# Side-chain swaps in a minibinder against a Clostridium restriction endonuclease

The target was a restriction endonuclease from Clostridium.

Target sequence: MYKSITTYSGGGKIANIIETGGLALPFENTIYLQSVRVAGMKYYVKDGFILLEGDKIKLKREPDNVYDKYAIELFTAKGEKIGYIPAKTNKIFARLMDGGKMLTAEVRTVDYYFEKLQEVWIRIFLNDL

Starting binder sequence: DSYHKFNVLRIIVIVLIASVTKLVAKKYGITDPKEIRQIGRNIIDKYADVEVTAGNFIDVAKEMQKHYGVDISNPIDIAEDILKAVLQ

Predicted complex (target, then binder):
């Protein structure tokens, strides 16, 4: 059983896809999509910056980004930029946002090293209401 | 990159089911969250054993559109764009 967990055949039954994702039924206000690590924090987050688990994070498309047309900026509720969704994983979220879907996020985990924010993970949700 | 393809398929299926549920509820004037949840469950139960792949996703979505009499062309267009961009 352990060895097959990393193998994927390119599909699956809808029941399994829904169950595996831990998806609340579509009637919920938010649908969990994925967790990602915040990229580029060292360029935007100063020493002493505090984030807490559960803090709301706003997503903003940056389609004119010269380095990545799928770029998505991440801000705190107060409007402080903390970084980007990683370029490796951002295409699906960018396509959803450009297609008119509303995405929200919240801080999942925060890790510090001697008062310096080291690593942040966020949960990304679909708010299609 | 097999993980990314699996996750893309999972997300577009989630978006599809949510879209159909919302539009069916709207079509019948249903606003009670309990009833909307039941609509979602009924759709999932109806399609529970359907195998979905990148290759058949659009056909499955179009069948749902026809069956429920709802217009899910926007979610279908989003899924096509995503599949083209990710699975090339």
């Amino acid at each position: 059983m352990y060895k097959s967990i990393t193998t994927y055949s390119g599909g699956g039954k809808i029941a399994n896809i829904i169950e595996t994702g831990g998806l609340a039924l579509p009637f919920e206000n938010t649908i969990y999509l994925q967790s990602v690590r915040v990229a580029g924090m060292k360029y935007y987050v100063k020493d002493g910056f505090i984030l807490l688990e559960g803090d709301k994070i706003k997503l903003k498309r940056e389609p004119d980004n010269v380095y990545d047309k799928y770029a998505i900026e991440l801000f705190t509720a107060k409007g402080e930029k903390i970084g980007y969704i990683p370029a490796k994983t951002n295409k699906i979220f960018a396509r959803l946002m450009d297609g008119g879907k509303m995405l929200t996020a919240e801080v999942r985990t925060v890790d510090y090293y001697f008062e310096k924010l080291q690593e942040v993970w966020i949960r990304i949700f679909l708010n299609d209401l | 990159d097999s993980y990314h393809k699996f996750n893309v398929l999972r997300i577009i299926v989630i978006v599809l089911i949510a879209s159909v549920t919302k539009l069916v509820a709207k079509k019948y004037g249903i606003t009670d969250p309990k009833e909307i949840r039941q609509i979602g469950r009924n759709i999932i139960d109806k399609y529970a054993d359907v195998e979905v792949t990148a290759g058949n996703f659009i056909d499955v979505a179009k069948e749902m559109q026809k069956h429920y009499g709802v217009d899910i062309s926007n979610p279908i267009d989003i899924a096509e764009d995503i599949l083209k961009a990710v699975l090339q």

All structures and binding outcomes described here were computed rather than measured.

## I11->T/R37->A

The first variant, I11->T/R37->A, was predicted to be neutral. In binder helix 1, the smaller, more polar threonine still lay against target L33 and I92, while in helix 2, alanine gave up most of the arginine's contact with target F27. The hydrogen bond from binder N7 to target Q34 also disappeared, perhaps offset by new packing on target I17 and G21. The starting design remained the running best.

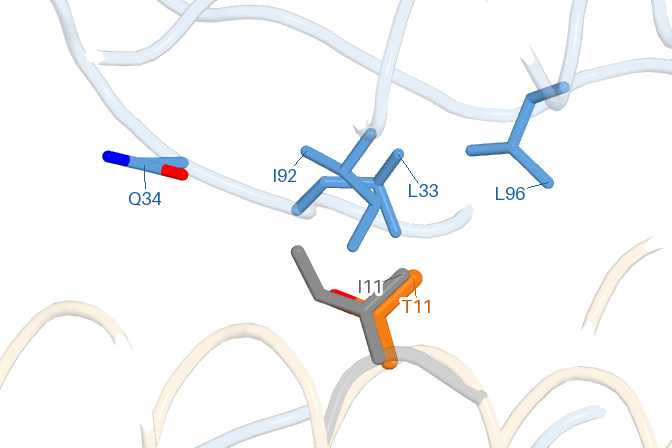
I11->T beside target L33, Q34, I92 and L96, with the old side chain in gray, the new one in orange and target residues in blue. These views use one predicted model apiece and draw its polar contacts as dashes; the discussion ignores those that don't recur across predictions.

## A18->F/E51->D

With A18->F/E51->D, the modelled interface neither improved nor deteriorated. Binder A18 in helix 1 had touched target P26, whereas the larger phenylalanine reached target I31 and L129. Shortening binder loop residue E51 to aspartate drew it away from target G12 and K13. A hydrophobic gain may have balanced this loss, and neither swap was kept.

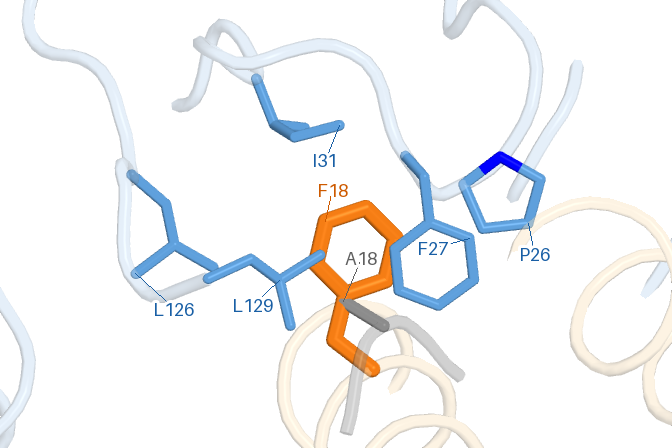
A18->F among target P26, F27, I31, L126 and L129.

## F6->I/R37->Y

The swaps F6->I/R37->Y were predicted to be harmless, but offered no advantage and were set aside. Binder F6 in helix 1 had no stable partner, and isoleucine only grazed target T7 and Y8. Tyrosine at binder position 37 exchanged contact with target F27 for L25 and P26, suggesting that this nonpolar stretch could be covered in several ways.

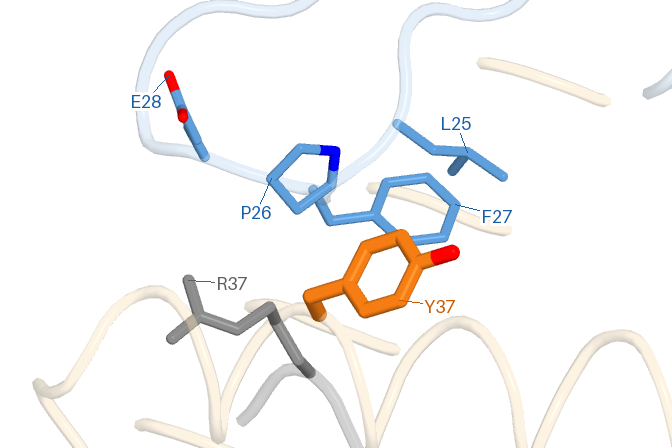
R37->Y beside target L25, P26, F27 and E28.

## I36->L/I78->V

The prediction for I36->L/I78->V was neutral, leaving the starting design in place. Leucine preserved the contact between binder position 36 and target F27. In helix 4, binder I78 had rested on target G99, but valine, one carbon smaller, only skimmed R95, L96 and G99. Slightly looser packing there appeared tolerable.

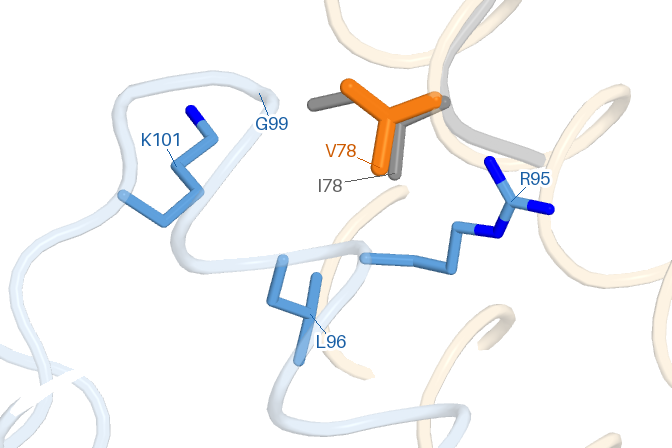
I78->V near target R95, L96, G99 and K101.

## R37->A/A54->L

The modelled interface improved with R37->A/A54->L, which became the running best. Alanine at binder position 37 retained contact with target F27, and loop position 54 stayed at the fringe of target G10. Elsewhere, binder L9 gained target I17, binder I78 gained target L96, and binder I14 moved from target I31 to L33. The local contacts did not explain the improvement, and neither swap could be credited alone.

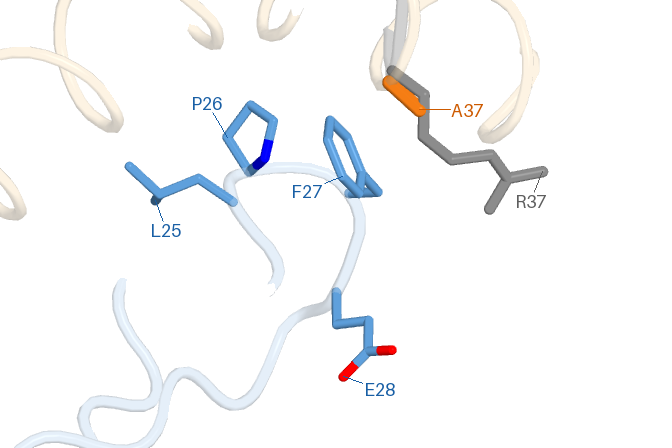
R37->A alongside target L25, P26, F27 and E28.

## R10->Y/V50->G

The variant R10->Y/V50->G was predicted to be strongly deleterious and was discarded. Binder R10 in helix 1 had lain against target I17 and hydrogen-bonded to the backbone of L33, while binder loop residue V50 had paired its backbone with that of target I14. Glycine can form the same backbone bond, but its flexibility may have loosened the loop. The variant could not be placed reliably on the target, so its contacts were unknown.

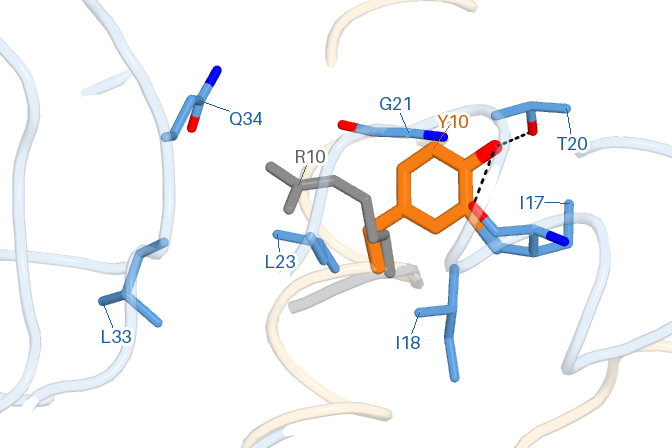
R10->Y with nearby target residues including I17, G21 and L33.

## I11->L/G40->M

Under I11->L/G40->M, the modelled interface deteriorated. Leucine at binder position 11 touched target L33 as well as I92. In helix 2, methionine reached target L23, L25 and P26, where glycine had only brushed F27. However, the binder shifted, and its I14, K22 and I78 lost target L33, L129 and L96, respectively. The new packing may have come at the expense of the overall fit, and the pair was dropped.

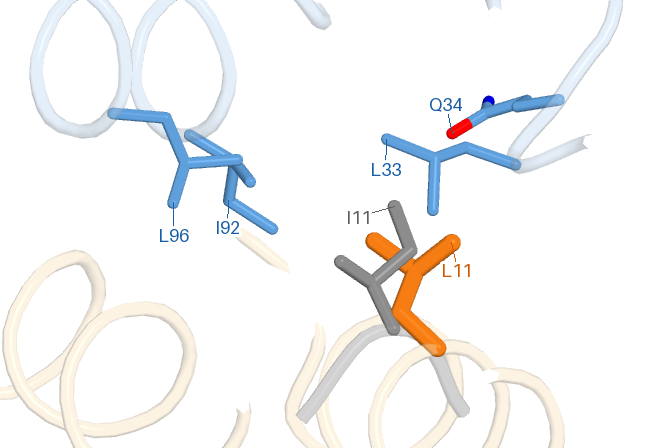
I11->L facing target L33, Q34, I92 and L96.

## Y3->G/G40->L

Combining Y3->G with G40->L was predicted to be neutral, and the running best stood. Glycine removed a marginal contact between binder helix 1 and target Y8, while leucine at binder position 40 reached target L23. That position could thus accept a larger side chain, although the pair brought no net gain.

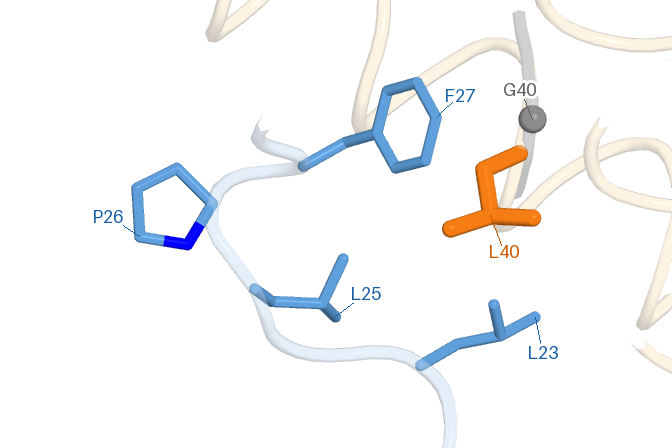
G40->L near target L23, L25, P26 and F27.

## E51->H/I78->M

The modelled interface was about as good with E51->H/I78->M as without, so neither swap was retained. Histidine in the binder loop kept target G12 but released K13, and methionine in helix 4 kept target G99 and K101 but released L96. New packing from binder R41 and I44 onto target L25 and P26 may have compensated.

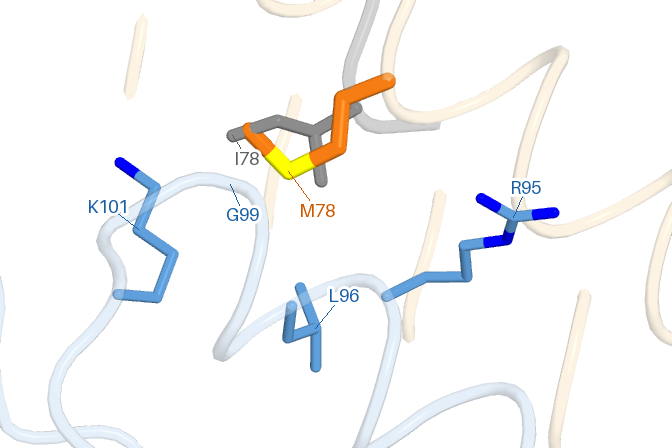
I78->M beside target R95, L96, G99 and K101.

## S19->R/I82->L

The pair S19->R/I82->L was predicted to be harmful and was not carried forward. Binder S19 in helix 1 had lacked a consistent partner, whereas I82 in helix 4 had nestled against target I92 and L96. No dependable bound arrangement emerged for the variant. Either the long, charged arginine or the altered branching of leucine could have disturbed the fit.

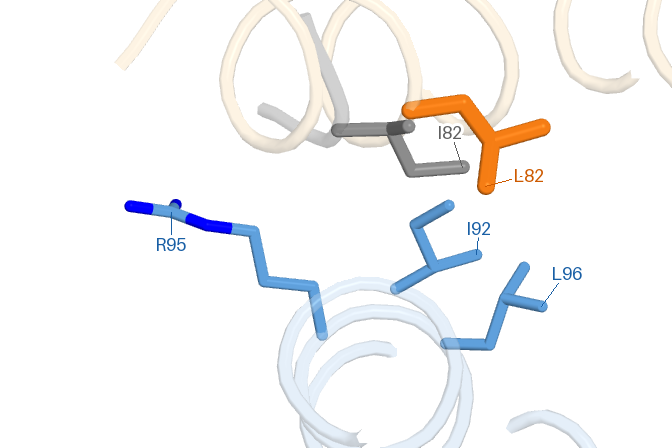
I82->L with target I92, R95 and L96.

## S2->Y/R10->Y

A deleterious effect was predicted for S2->Y/R10->Y, leaving the running best unchanged. Binder position 2 stayed against target Y8. Tyrosine at binder position 10 kept target I17 and added G21, but hydrogen-bonded to the backbone of Y32 instead of L33. Binder N7 also lost its bond to target Q34, and binder D49 its salt bridge to target K13. Both variants carrying R10->Y fared poorly, suggesting a preference for arginine's flexible hydrogen-bond donor, though neither isolated the swap.

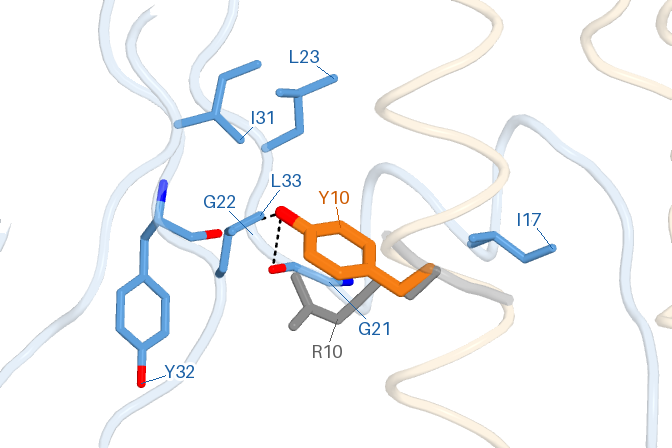
R10->Y among target residues including I17, G21, Y32 and L33.

## Y3->E/V60->I

The variant Y3->E/V60->I was predicted to be neutral and was not adopted. Glutamate gave up the faint contact of binder Y3 with target Y8, and position 60 in binder helix 3 remained only just within reach of target I14. Both sites were peripheral, which may explain their tolerance.

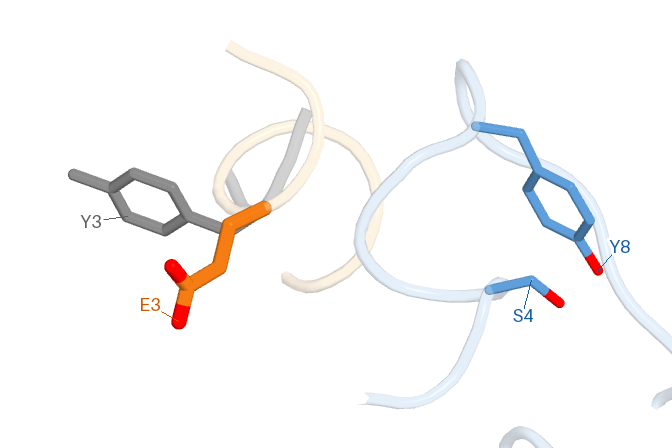
Y3->E near target S4 and Y8.

## I14->K/D49->Y

The modelled interface deteriorated with I14->K/D49->Y, and both swaps were rejected. Binder I14 in helix 1 had pressed against target L33, whereas lysine made only glancing contacts with I18, I31 and Y32. In the binder loop, tyrosine replaced the D49 salt bridge to target K13 with simple packing. Binder R10 also lost its bond to the target backbone. Placing a charge among hydrophobic residues and removing an ion pair were both plausible costs.

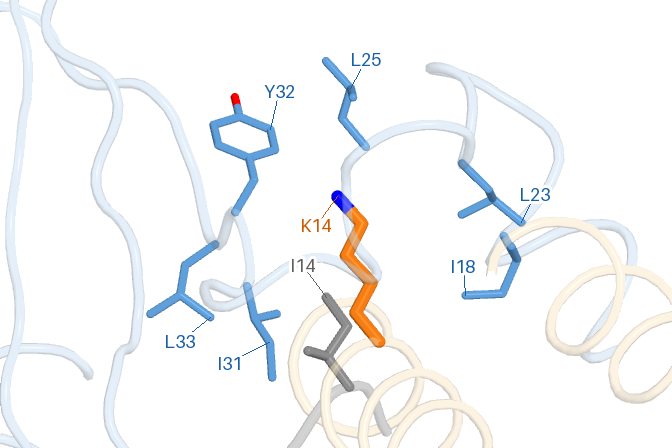
Binder I14->K among target residues including I18, I31, Y32 and L33.

## I78->W/D81->Q

Two swaps in helix 4, I78->W/D81->Q, were together predicted to be harmful. Binder I78 had spanned target L96, G99 and K101, but tryptophan held only L96, perhaps because its rigid ring fitted poorly. Glutamine at binder position 81 stayed on the margin of target R95 but lacked aspartate's complementary charge. The running best was retained.

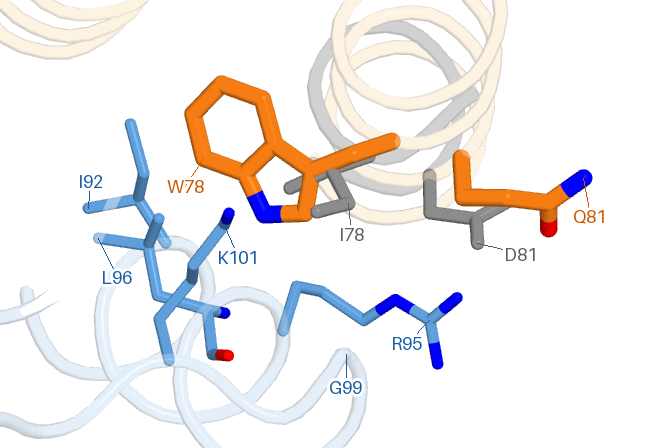
I78->W/D81->Q opposite target I92, R95, L96, G99 and K101.

## R41->I/Q88->F

The prediction for R41->I/Q88->F was deleterious, and the variant was set aside. In binder helix 2, isoleucine settled on target L25, where arginine had only grazed F27. At the binder's C terminus, phenylalanine lost the Q88 hydrogen bond to target Y70 and found no lasting partner. That polar loss may have outweighed the added packing.

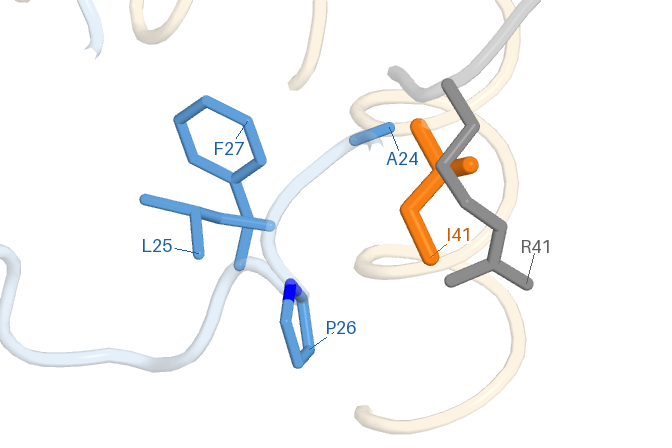
R41->I beside target A24, L25, P26 and F27.

## P75->F/I82->V

With P75->F/I82->V, the modelled interface improved greatly, and this variant became the running best. Both positions lay in binder helix 4. Neither residue at 75 engaged the target consistently, and valine at 82 kept target I92 while releasing L96. Elsewhere, binder I11, R41 and I78 gained target F93, L25 and R95, respectively, though other contacts lapsed. Replacing proline or trimming position 82 may have let the helices settle differently, but the contacts did not account for so large a gain.

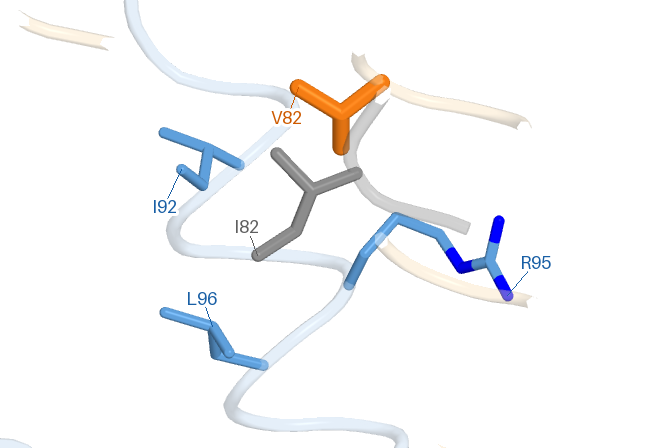
I82->V facing target I92, R95 and L96.

## I12->L/A85->D

The swaps I12->L/A85->D were predicted to be beneficial and joined the running best. In binder helix 1, leucine rested against target I92, which isoleucine had scarcely reached. In helix 4, aspartate preserved alanine's contact with target K91 and added a salt bridge to it. Closer hydrophobic packing and charge pairing could each have contributed.

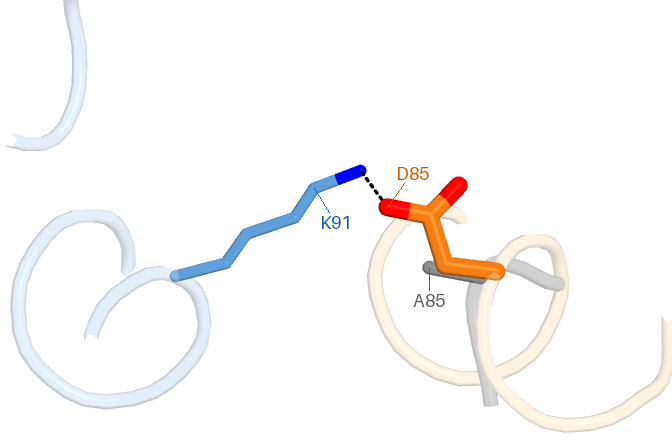
A85->D beside target K91.

## A37->K/V52->I

The variant A37->K/V52->I was predicted to be neutral and was not kept. Lysine at binder position 37 traded packing on target F27 for a salt bridge with E28. Isoleucine in the binder loop preserved valine's backbone bond to target G12 and its contact with target I14, as suited a similarly branched side chain.

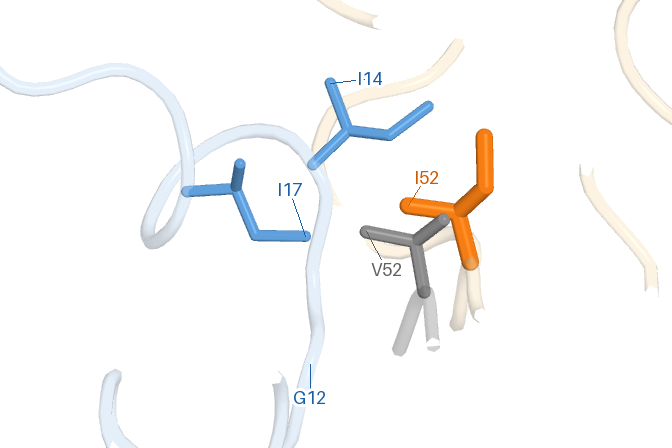
V52->I near target G12, I14 and I17.

## I12->L/R37->A/A54->L/P75->F/I82->V/A85->D

The best design overall combined these six swaps, and its confidently modelled interface was greatly improved over that of the start.

Final binder sequence: DSYHKFNVLRILVIVLIASVTKLVAKKYGITDPKEIAQIGRNIIDKYADVEVTLGNFIDVAKEMQKHYGVDISNFIDIAEDVLKDVLQ

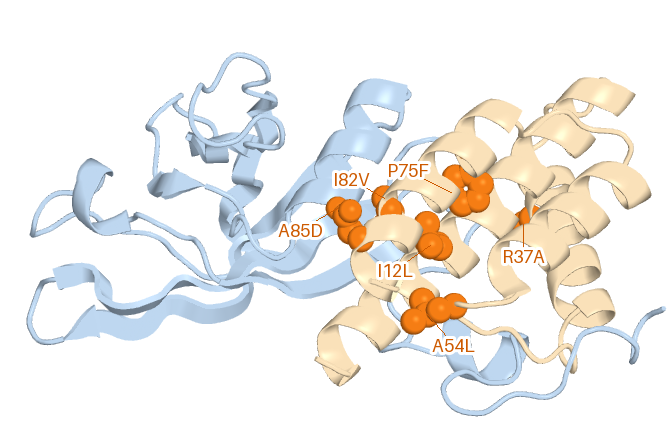
The final complex, with the target in pale blue, the binder in pale orange and side chains that differ from the start as orange spheres.

## What the predictions favored

The predictions favored a hydrophobic face on binder helix 1, with I11, L12, V13, I14 and V15 covering target I14, I17, I18, L33, I92, F93 and L96. Beside it, binder R10 hydrogen-bonded to the backbone of target L33. Binder loop residues A48, V50 and V52 paired with the target backbone at G12, I14 and A15. On helix 4, the preferred design placed moderately sized aliphatic residues, I78 and V82, against target R95 and I92.

Complementary charges surrounded this packing: binder D49 met target K13, binder D81 met target K91 and R95, binder D85 met target K91, and binder K22 met target D128. Binder positions 3, 37 and 51 tolerated varied side chains, while L54 and F75 accompanied gains without a clear interface role.

Because swaps came in pairs, individual liabilities remained inferences. The predictions disfavored variants with tyrosine at binder position 10, glycine at 50, a positive charge at 14 or 19, tryptophan at 78 or leucine at 82, as well as the I11->L/G40->M combination and variants lacking the acids at 49 or 81 or the glutamine at 88. Extra contact alone was not enough, and the favored designs added it while preserving the backbone hydrogen bonds and charge pairing.